# An antibody Fv against a PqqD family protein

The starting design is an antibody Fv whose heavy-chain CDR-H3 loop lies between a helix and a strand of the target, a PqqD family protein from a Gammaproteobacteria bacterium. All structures and binding effects here are computed estimates that await experimental testing.

Target: MADYDLAMTVTRHIALSPKAICQEVHGEMVILDMESEQYFSLNEVGSKLWRLLESDSNLSLAIIGLLDQYEVEGNQLRRDVELLVAELISAGLVSESHVAN

Starting design: VH: EVQLVESGGGLVQPGGSLRLSCATSGFNFSTYFMSWVRQAPGKGLVWIGEVSVSGDDTNYTPSLKDQFTISRDNAKNTLYLQMNSLRAEDTAVYYCTRPGARFLENYDGNKDYWGQGTLVTVSS VL: DIQMTQSPSSLSASVGDRVTITCRASQDISSYLNWYQQKPGKAPKLLIYYADKLASGVPSRFSGSGSGTDFTFTISSLQPEDIATYYCQQDYDSVYTFGQGTKLEIK

Structure prediction before any mutation:
């Protein structure tokens, strides 16, 4: 039962674009999109999310990592993460894939 | 171009029910939280509630929770507001909204989007 | 839920004047405070988010400041097209409450 349920779980992966150049300034990430030559600035929490995704593209693990570091309501954090990911995909800075567990 | 178009407003008697629709286009609807906001004539803005990307989780202004239900159909890119037991004080323009991404500081993604609104009039 | 109180409820000013509107939260909301402009017959438009960040495309004459419970919205030099009602909104908790609004008119 538990093993079957885990195998049916879809794991979301957020891959960062190789065309994005990133630099952190005072705890906030600045991302240059080489194609559009536009800058994207993330606040502290969004910057931490980006760094977590750099080390492991598993979105669920990144959200868990944020919840461990910040005193924030979990549904609010998930809402903020989903909105950020949607905008980053729209800008071409990340892509999403799904992996069956 | 992001578009949000509300429909289904009109005249309804007190105690009646009405379902509003918000047709969306120009973005991947299934990945965004969606919200409803209302504004009574000559009055301020009142946030009604929001629904998660899957439709499984909703959150409401507490005084409106028993009267309104927010739902979505991701296959149709449409947001809904079911309104029940309507009273004269529910007369308002109803807006659907797509909230902005507050983790972005210098980008249009922190910009929310609003429809044009649909008028609901509750009168005998 | 968190109450948001704006002051004043209305004001009149001349083109070129500095205009200041305040918003007070019933509890500490950090900097999770937005300012909206609503022109007659139109949907609201976000001007300021996170207390002091300008939304994209918003003229630099608009600004915001404050944290905690007390917030200020300023128009440095009022223009004719700034006639509108202005709302603060908190997005600190999961119930996003608006202030009651401030109607701005040109003398």
């Amino acid at each position: 039962m538990a093993d079957y349920d885990l195998a049916m779980t879809v794991t979301r992966h957020i891959a960062l674009s190789p065309k994005a150049i990133c630099q952190e300034v005072h705890g906030e990430m600045v991302i240059l999109d080489m194609e559009s030559e536009q800058y994207f600035s993330l606040n502290e929490v969004g910057s931490k999310l980006w760094r977590l995704l750099e080390s492991d593209s598993n979105l669920s693990l990144a959200i868990i990592g944020l919840l461990d570091q910040y005193e924030v309501e979990g549904n609010q954090l998930r809402r903020d993460v989903e909105l950020l990911v949607a905008e980053l995909i729209s800008a071409g800075l990340v892509s999403e894939s799904h992996v069956a567990n | 171009e992001v578009q949000l178009v509300e429909s289904g407003g009109g005249l309804v008697q007190p105690g009646g029910s009405l379902r509003l629709s918000c047709a969306t286009s120009g973005f991947n609807f299934s990945t965004y939280f969606m919200s409803w906001v209302r504004q009574a004539p000559g009055k301020g803005l009142v946030w009604i509630g929001e629904v998660s990307v899957s439709g499984d989780d909703t959150n409401y202004t507490p005084s409106l929770k028993d009267q309104f239900t927010i739902s979505r159909d991701n296959a149709k890119n449409t947001l809904y507001l079911q309104m029940n037991s309507l009273r004269a004080e529910d007369t308002a323009v109803y807006y659907c909204t797509r909230p902005g991404a507050r983790f972005l500081e210098n980008y249009d993604g922190n910009k929310d989007y609003w429809g044009q609104g649909t008028l609901v009039t509750v009168s005998s | 839920d968190i109450q948001m109180t704006q002051s004043p409820s209305s004001l009149s000013a001349s083109v070129g004047d500095r205009v200041t509107i305040t918003c007070r939260a019933s509890q500490d909301i950090s900097s999770y405070l937005n300012w909206y402009q609503q022109k007659p017959g139109k949907a609201p438009k976000l001007l300021i988010y996170y207390a002091d960040k300008l939304a994209s495309g918003v003229p630099s004459r608009f600004s915001g400041s404050g944290s905690g419970t007390d917030f200020t919205f300023t128009i440095s030099s009022l223009q004719p097209e700034d006639i509108a009602t202005y709302y603060c909104q908190q997005d600190y908790d999961s119930v996003y409450t608006f202030g009651q609004g401030t109607k701005l008119e040109i003398k």

Numbering is sequential along each chain. Binder residues are labelled heavy or light; unlabelled residues belong to the target.

Heavy Phe103 sits among Val45, Gly46, Leu77, Val81 and Leu84, while the loop's backbone hydrogen-bonds to Ser41 on the strand and to nearby Asn43. Along the helix, heavy Glu50, Arg102 and Arg98 form salt bridges with Arg79, Asp80 and Glu87, respectively. Each step modifies the current lead, the best design so far, and is compared with it.

## CDR-H3 between helix and strand

Step 1 is heavy G100V + R102P + E105R + Y107W. In the heavy chain, Gly100 grazes Leu83, Arg102 pairs with Asp80, Glu105 bonds backbone to backbone with Ser41 near like-charged Glu28, and Tyr107 rests on Phe40. Under these changes, predicted affinity drops sharply. No reliable pose emerges. Proline removes a charge and restricts the backbone, but its share of the loss is unknown.

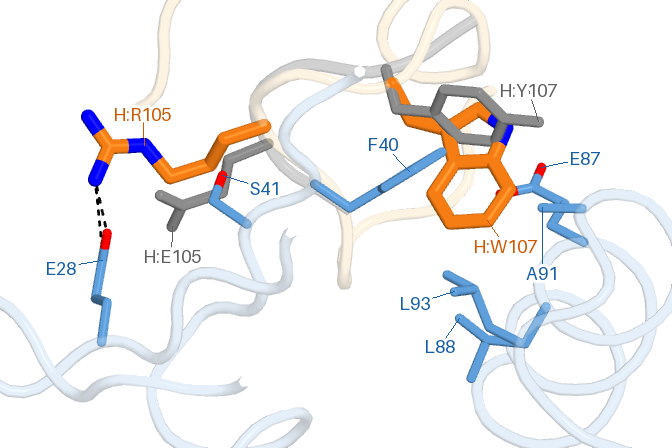
Heavy E105R + Y107W near Glu28, Phe40 and Ser41, with old side chains gray, new ones orange and target residues blue. Dashes in these pictures mark polar contacts in a single prediction; the text follows the consensus of the predictions, so the two can differ.

Step 2 makes heavy R102L alone, replacing the partner of Asp80. According to the structural model, this greatly decreases binding, and the Fv cannot be placed with confidence. Leucine cannot form a salt bridge, so the position probably needs its positive charge.

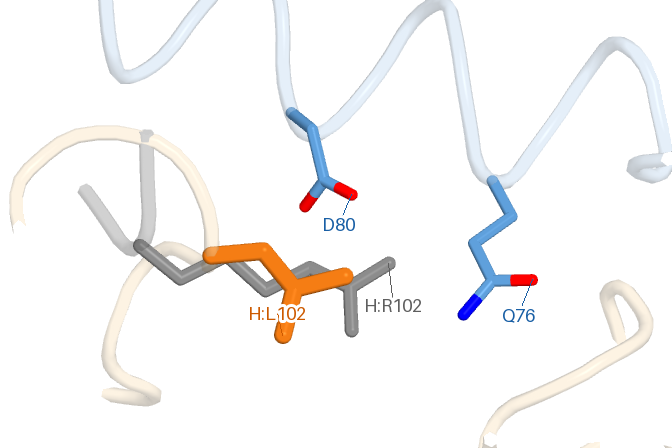
Heavy R102L beside Gln76 and Asp80.

Step 3 combines heavy R102H + N106H with light D91Q + S94T. Besides the Asp80 bridge, it alters heavy Asn106, which touches Phe40 and hydrogen-bonds to Ser41, and two light residues that brush Gln76. Predicted affinity for the variant falls steeply, with no dependable pose. Mostly neutral histidine may be a poor partner for Asp80, though the other changes could contribute.

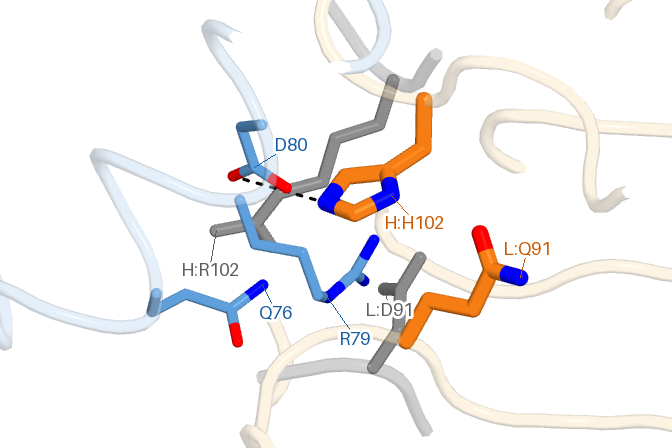
Heavy R102H and light D91Q near Gln76, Arg79 and Asp80.

## Around Arg79

Step 4, heavy E50G, removes a salt bridge to Arg79. The computed verdict is roughly neutral for binding, and the current lead stays. The glycine makes no lasting contact, but the backbone of light Ser94 gains a hydrogen bond to Arg79. The bridge appears dispensable, perhaps because the light chain compensates.

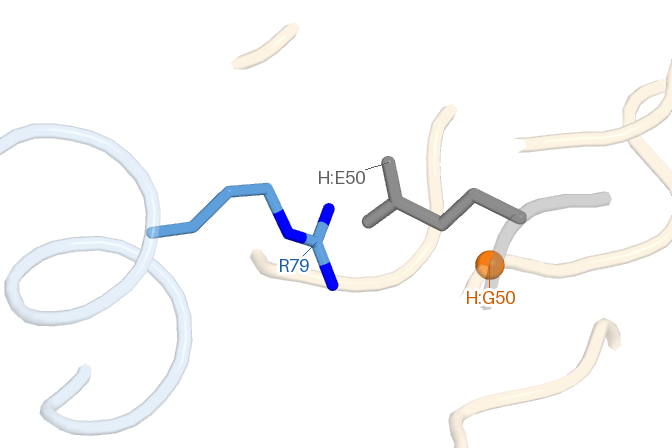
Heavy E50G beside Arg79.

Step 5, heavy P99Q, replaces a proline lying against Arg79 and Leu83. Owing to this change, the modelled complex strengthens, and the variant becomes the current lead. The glutamine only skims Arg79. Elsewhere, heavy Phe33 reaches Leu83, heavy Arg102 meets Gln76 and heavy Asn28 hydrogen-bonds to Ser90, while heavy Arg98 loses its bridge to Glu87. The benefit is probably indirect, with the loop settling differently once the proline is gone.

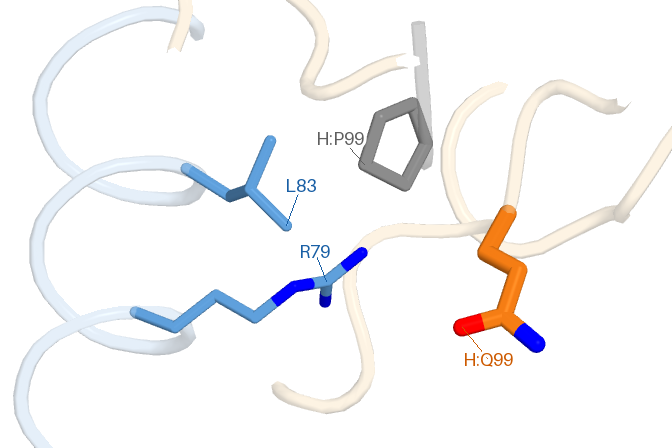
Heavy P99Q beside Arg79 and Leu83.

## The CDR-H3 tip and its neighbours

Step 6 joins heavy F33H + F103V + Y107L to light Y92N. Heavy Phe33 covers Arg79, Glu82 and Leu83, heavy Phe103 occupies the pocket by Val45, heavy Tyr107 touches Phe40, and light Tyr92 meets Val72 and Glu73. Under this set, expected affinity goes far down, and no convincing pose is found. Shrinking several aromatic side chains together plausibly sacrifices too much packing.

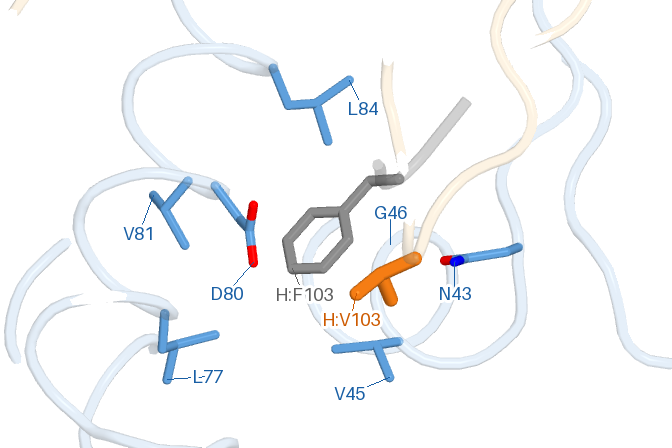
Heavy F103V, laid onto the earlier pose, near Val45, Leu77, Val81 and Leu84.

Step 7 is heavy D56G + R102P + E105R + Y107W. Heavy Asp56 has no regular partner; the other three engage Asp80, Ser41 and Phe40, respectively. According to the model, the combination severely decreases binding and leaves the pose uncertain. It shares three changes with step 1, suggesting that the trouble lies among them.

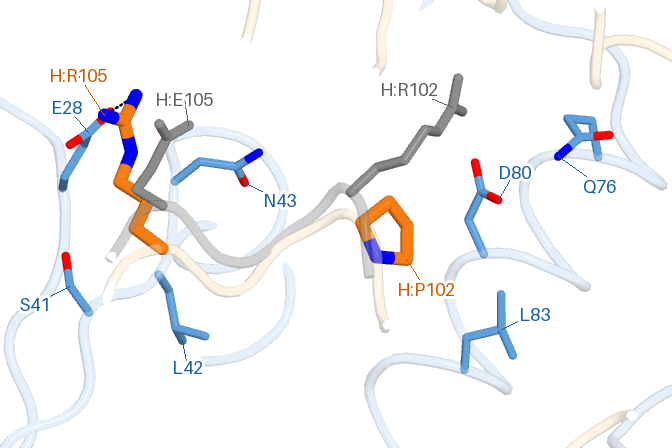
Heavy E105R + R102P near Glu28, Ser41, Asn43 and Asp80.

Step 8 combines heavy R102K + F103Y + E105Q with light Y92N. The old residues supply, in order, the Asp80 bridge, the pocket ring, a backbone bond to Ser41 near Glu28, and packing on Val72 and Glu73. Predicted affinity goes up, and this variant becomes the current lead.

Heavy Lys102 preserves the bridge, and heavy Tyr103 keeps the backbone bond to Asn43 while packing on Val45 and Leu84. Heavy Gln105 adds hydrogen bonding to Ser41 and removes the like charge near Glu28. Light Asn92 has little contact, but light Tyr32 now bonds to Asn43. Relieving repulsion while keeping the cation and ring may explain the gain, although no change is isolated.

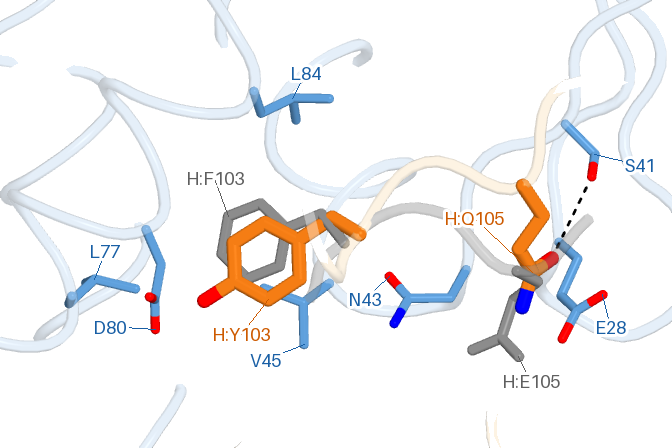
Heavy F103Y + E105Q near Glu28, Ser41, Asn43, Val45 and Leu84.

Step 9 pairs heavy Y32L + V53K with light Y32Q + Y96D. Heavy Tyr32, light Tyr32 and light Tyr96 hydrogen-bond to Ser90, Asn43 and Arg79, respectively, while heavy Val53 grazes Ala86. The predicted verdict is strongly destabilizing, with no trustworthy pose. The tyrosines offer both flat surfaces and hydroxyl groups, and their joint loss may be responsible.

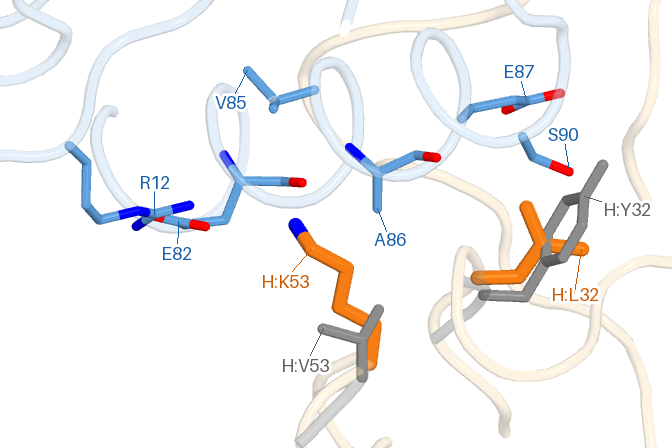
Heavy V53K + Y32L, laid onto the earlier pose, near Glu82, Ala86, Glu87 and Ser90.

Step 10, heavy Q105K, replaces the glutamine that bonds to Ser41 and leans on Asn43. Owing to this change, the modelled complex weakens drastically and has no well-defined pose. Although Glu28 is nearby, a positive charge brings no benefit. Lysine may fit the strand poorly because, unlike glutamate and glutamine, its side chain cannot accept a hydrogen bond.

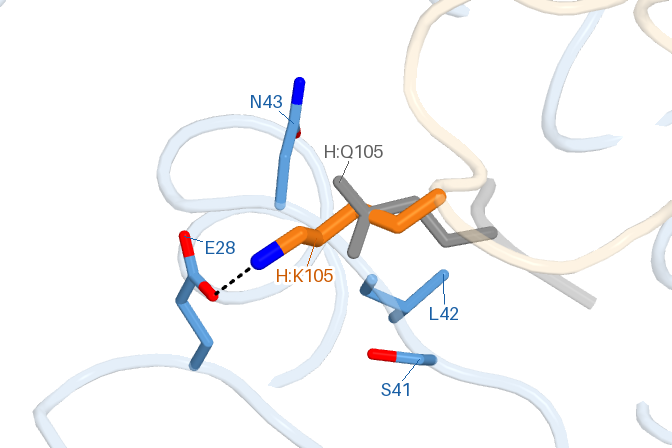
Heavy Q105K near Glu28, Ser41 and Asn43.

Step 11, heavy Y103S, replaces the ring against Val45, Gly46 and Leu84. Under this change, computed affinity plunges, and the placement becomes unreliable. Serine keeps a hydroxyl but little bulk. Since phenylalanine also serves here, the ring is probably what matters.

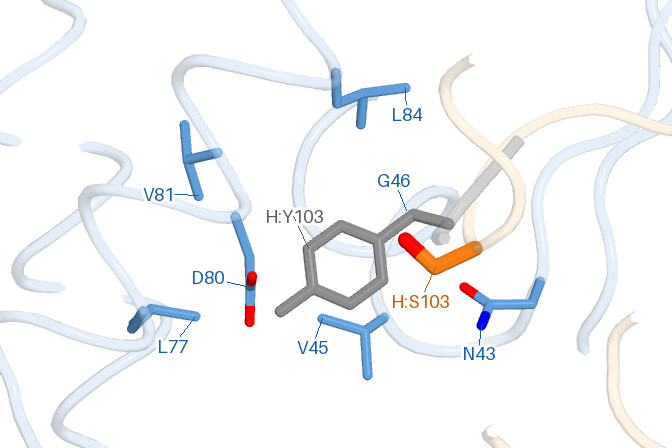
Heavy Y103S, laid onto the earlier pose, near Val45, Gly46 and Leu84.

## The edges of the site

Step 12, heavy E50D, shortens the acid paired with Arg79. According to the model, binding is essentially unaffected, so the current lead is retained. The aspartate keeps the bridge and heavy Asp57 adds another, while light Ser94 and light Tyr96 lose contacts with Arg79. As in step 4, this arginine seems able to trade partners at little cost.

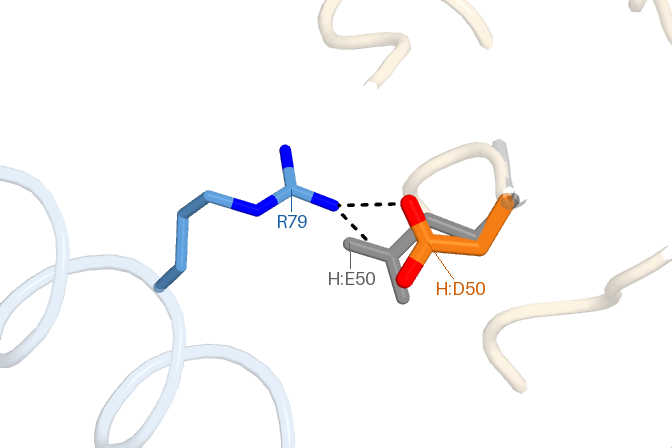
Heavy E50D beside Arg79.

Step 13, light K53R, changes a CDR-L2 lysine that scarcely reaches Glu28. Predicted affinity rises, making this the current lead. The arginine forms a salt bridge with Glu28, and heavy Leu104 gains packing on Leu88. The longer reach and broad charged group of arginine probably suit this acid better.

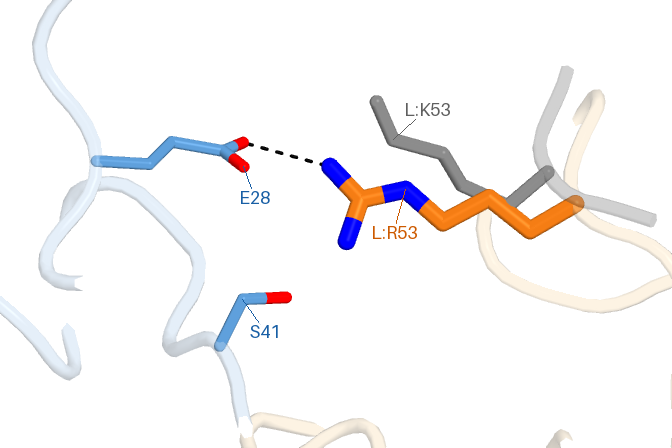
Light K53R near Glu28 and Ser41.

Step 14, heavy Y107K, replaces a tyrosine that now packs on Tyr39 and Phe40 and bonds to the Tyr39 backbone. The computed verdict is destabilizing for binding. The lysine forms a salt bridge with Glu87 but gives up the strand contacts. An exposed ion pair seems to be worth less than the aromatic packing and backbone bond it replaces.

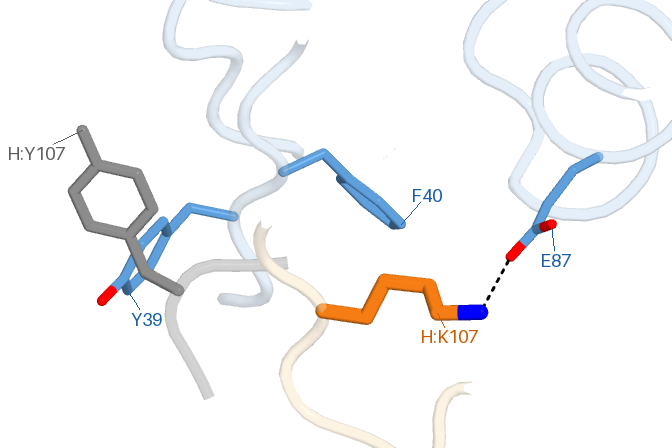
Heavy Y107K near Tyr39, Phe40 and Glu87, with the old binder laid onto the new pose.

## The centre and the light-chain flank

Step 15 combines heavy K102L + Y103S with light Y32S + D93G. Heavy Lys102 pairs with Asp80, heavy Tyr103 contacts Val45, Leu83 and Leu84, light Tyr32 bonds to Asn43, and light Asp93 brushes Gln76 and Arg79. Owing to these changes, the predicted complex weakens greatly, with no credible pose. Both heavy-chain replacements were damaging alone in steps 2 and 11, so they probably suffice to explain this.

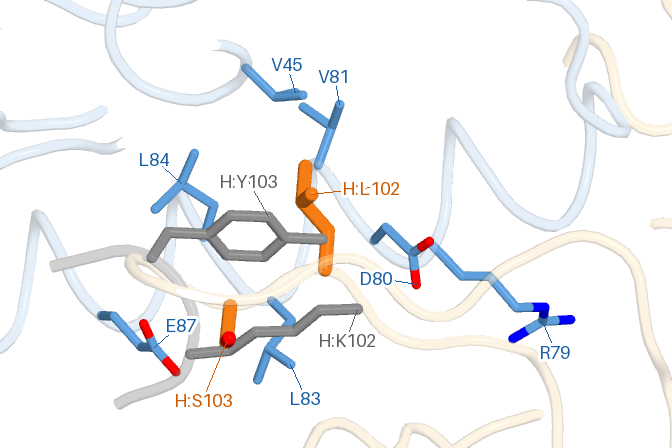
Heavy Y103S + K102L near Val45, Asp80, Leu83 and Leu84.

Step 16 joins heavy V53N + Y103I to light S94T + Y96Q. Heavy Val53 grazes Ala86, heavy Tyr103 sits between Val45 and the helix, and both light residues touch Arg79. Under these changes, predicted affinity goes down steeply. The pose shifts: heavy Ile103 lies against Gln76, Leu77 and Asp80, light Thr94 moves to Asn75, and light Gln96 loses steady contact. Heavy Asn53 remains peripheral. Isoleucine may be a poor substitute for a flat ring, but the lost Arg79 contacts could also matter.

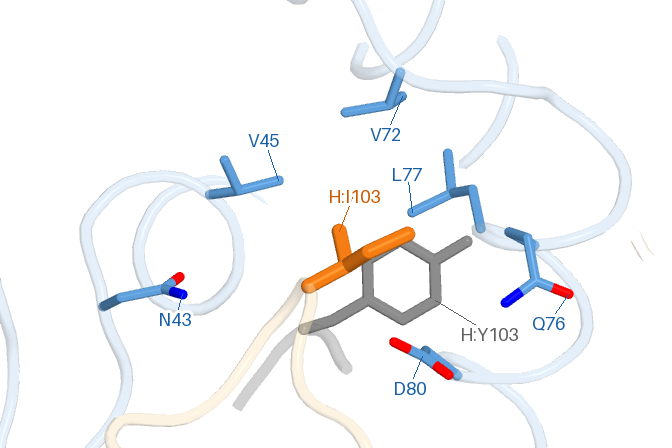
Heavy Y103I near Val45, Gln76, Leu77 and Asp80, with the old binder laid onto the new pose.

## What this target wants from a binder

The best design comes from step 13 and carries heavy P99Q + R102K + F103Y + E105Q with light K53R + Y92N. It is predicted to bind far better than the start, with a confidently modelled interface.

Final design: VH: EVQLVESGGGLVQPGGSLRLSCATSGFNFSTYFMSWVRQAPGKGLVWIGEVSVSGDDTNYTPSLKDQFTISRDNAKNTLYLQMNSLRAEDTAVYYCTRQGAKYLQNYDGNKDYWGQGTLVTVSS VL: DIQMTQSPSSLSASVGDRVTITCRASQDISSYLNWYQQKPGKAPKLLIYYADRLASGVPSRFSGSGSGTDFTFTISSLQPEDIATYYCQQDNDSVYTFGQGTKLEIK

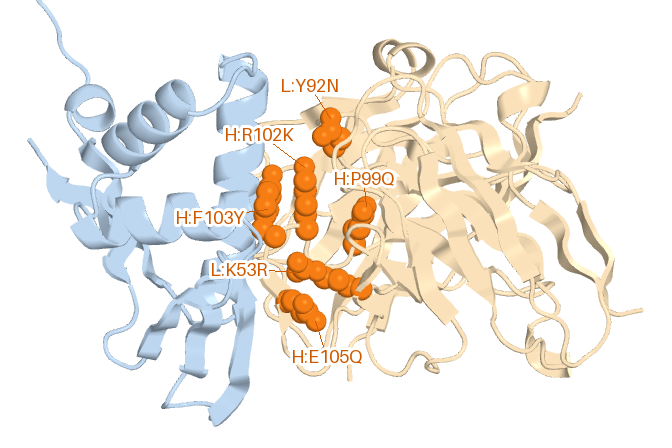
The final complex, with the target pale blue, the binder pale orange and side chains that differ from the start as orange spheres.

The predictions favor a CDR-H3 that engages helix and strand together. Its centre needs arginine or lysine at heavy 102 for Asp80, and phenylalanine or tyrosine at heavy 103 against Val45 and Leu84. Heavy Leu104, never varied, packs on Phe40, Leu42, Leu88 and Leu93. Along the strand, the preference is for glutamine at heavy 105 by Ser41 and tyrosine at heavy 107 on Tyr39 and Phe40.

Further out, the predictions favor glutamine over proline at heavy 99 and arginine at light 53 for Glu28, while heavy 50 tolerates glutamate, aspartate or glycine. The aromatic residues at heavy 32, heavy 33, light 32 and light 96 look worth keeping, though they were changed only in combinations.

The predictions argue against removing the charge at heavy 102, shrinking the ring at heavy 103, or putting lysine at heavy 105 or 107, even with a target acid nearby.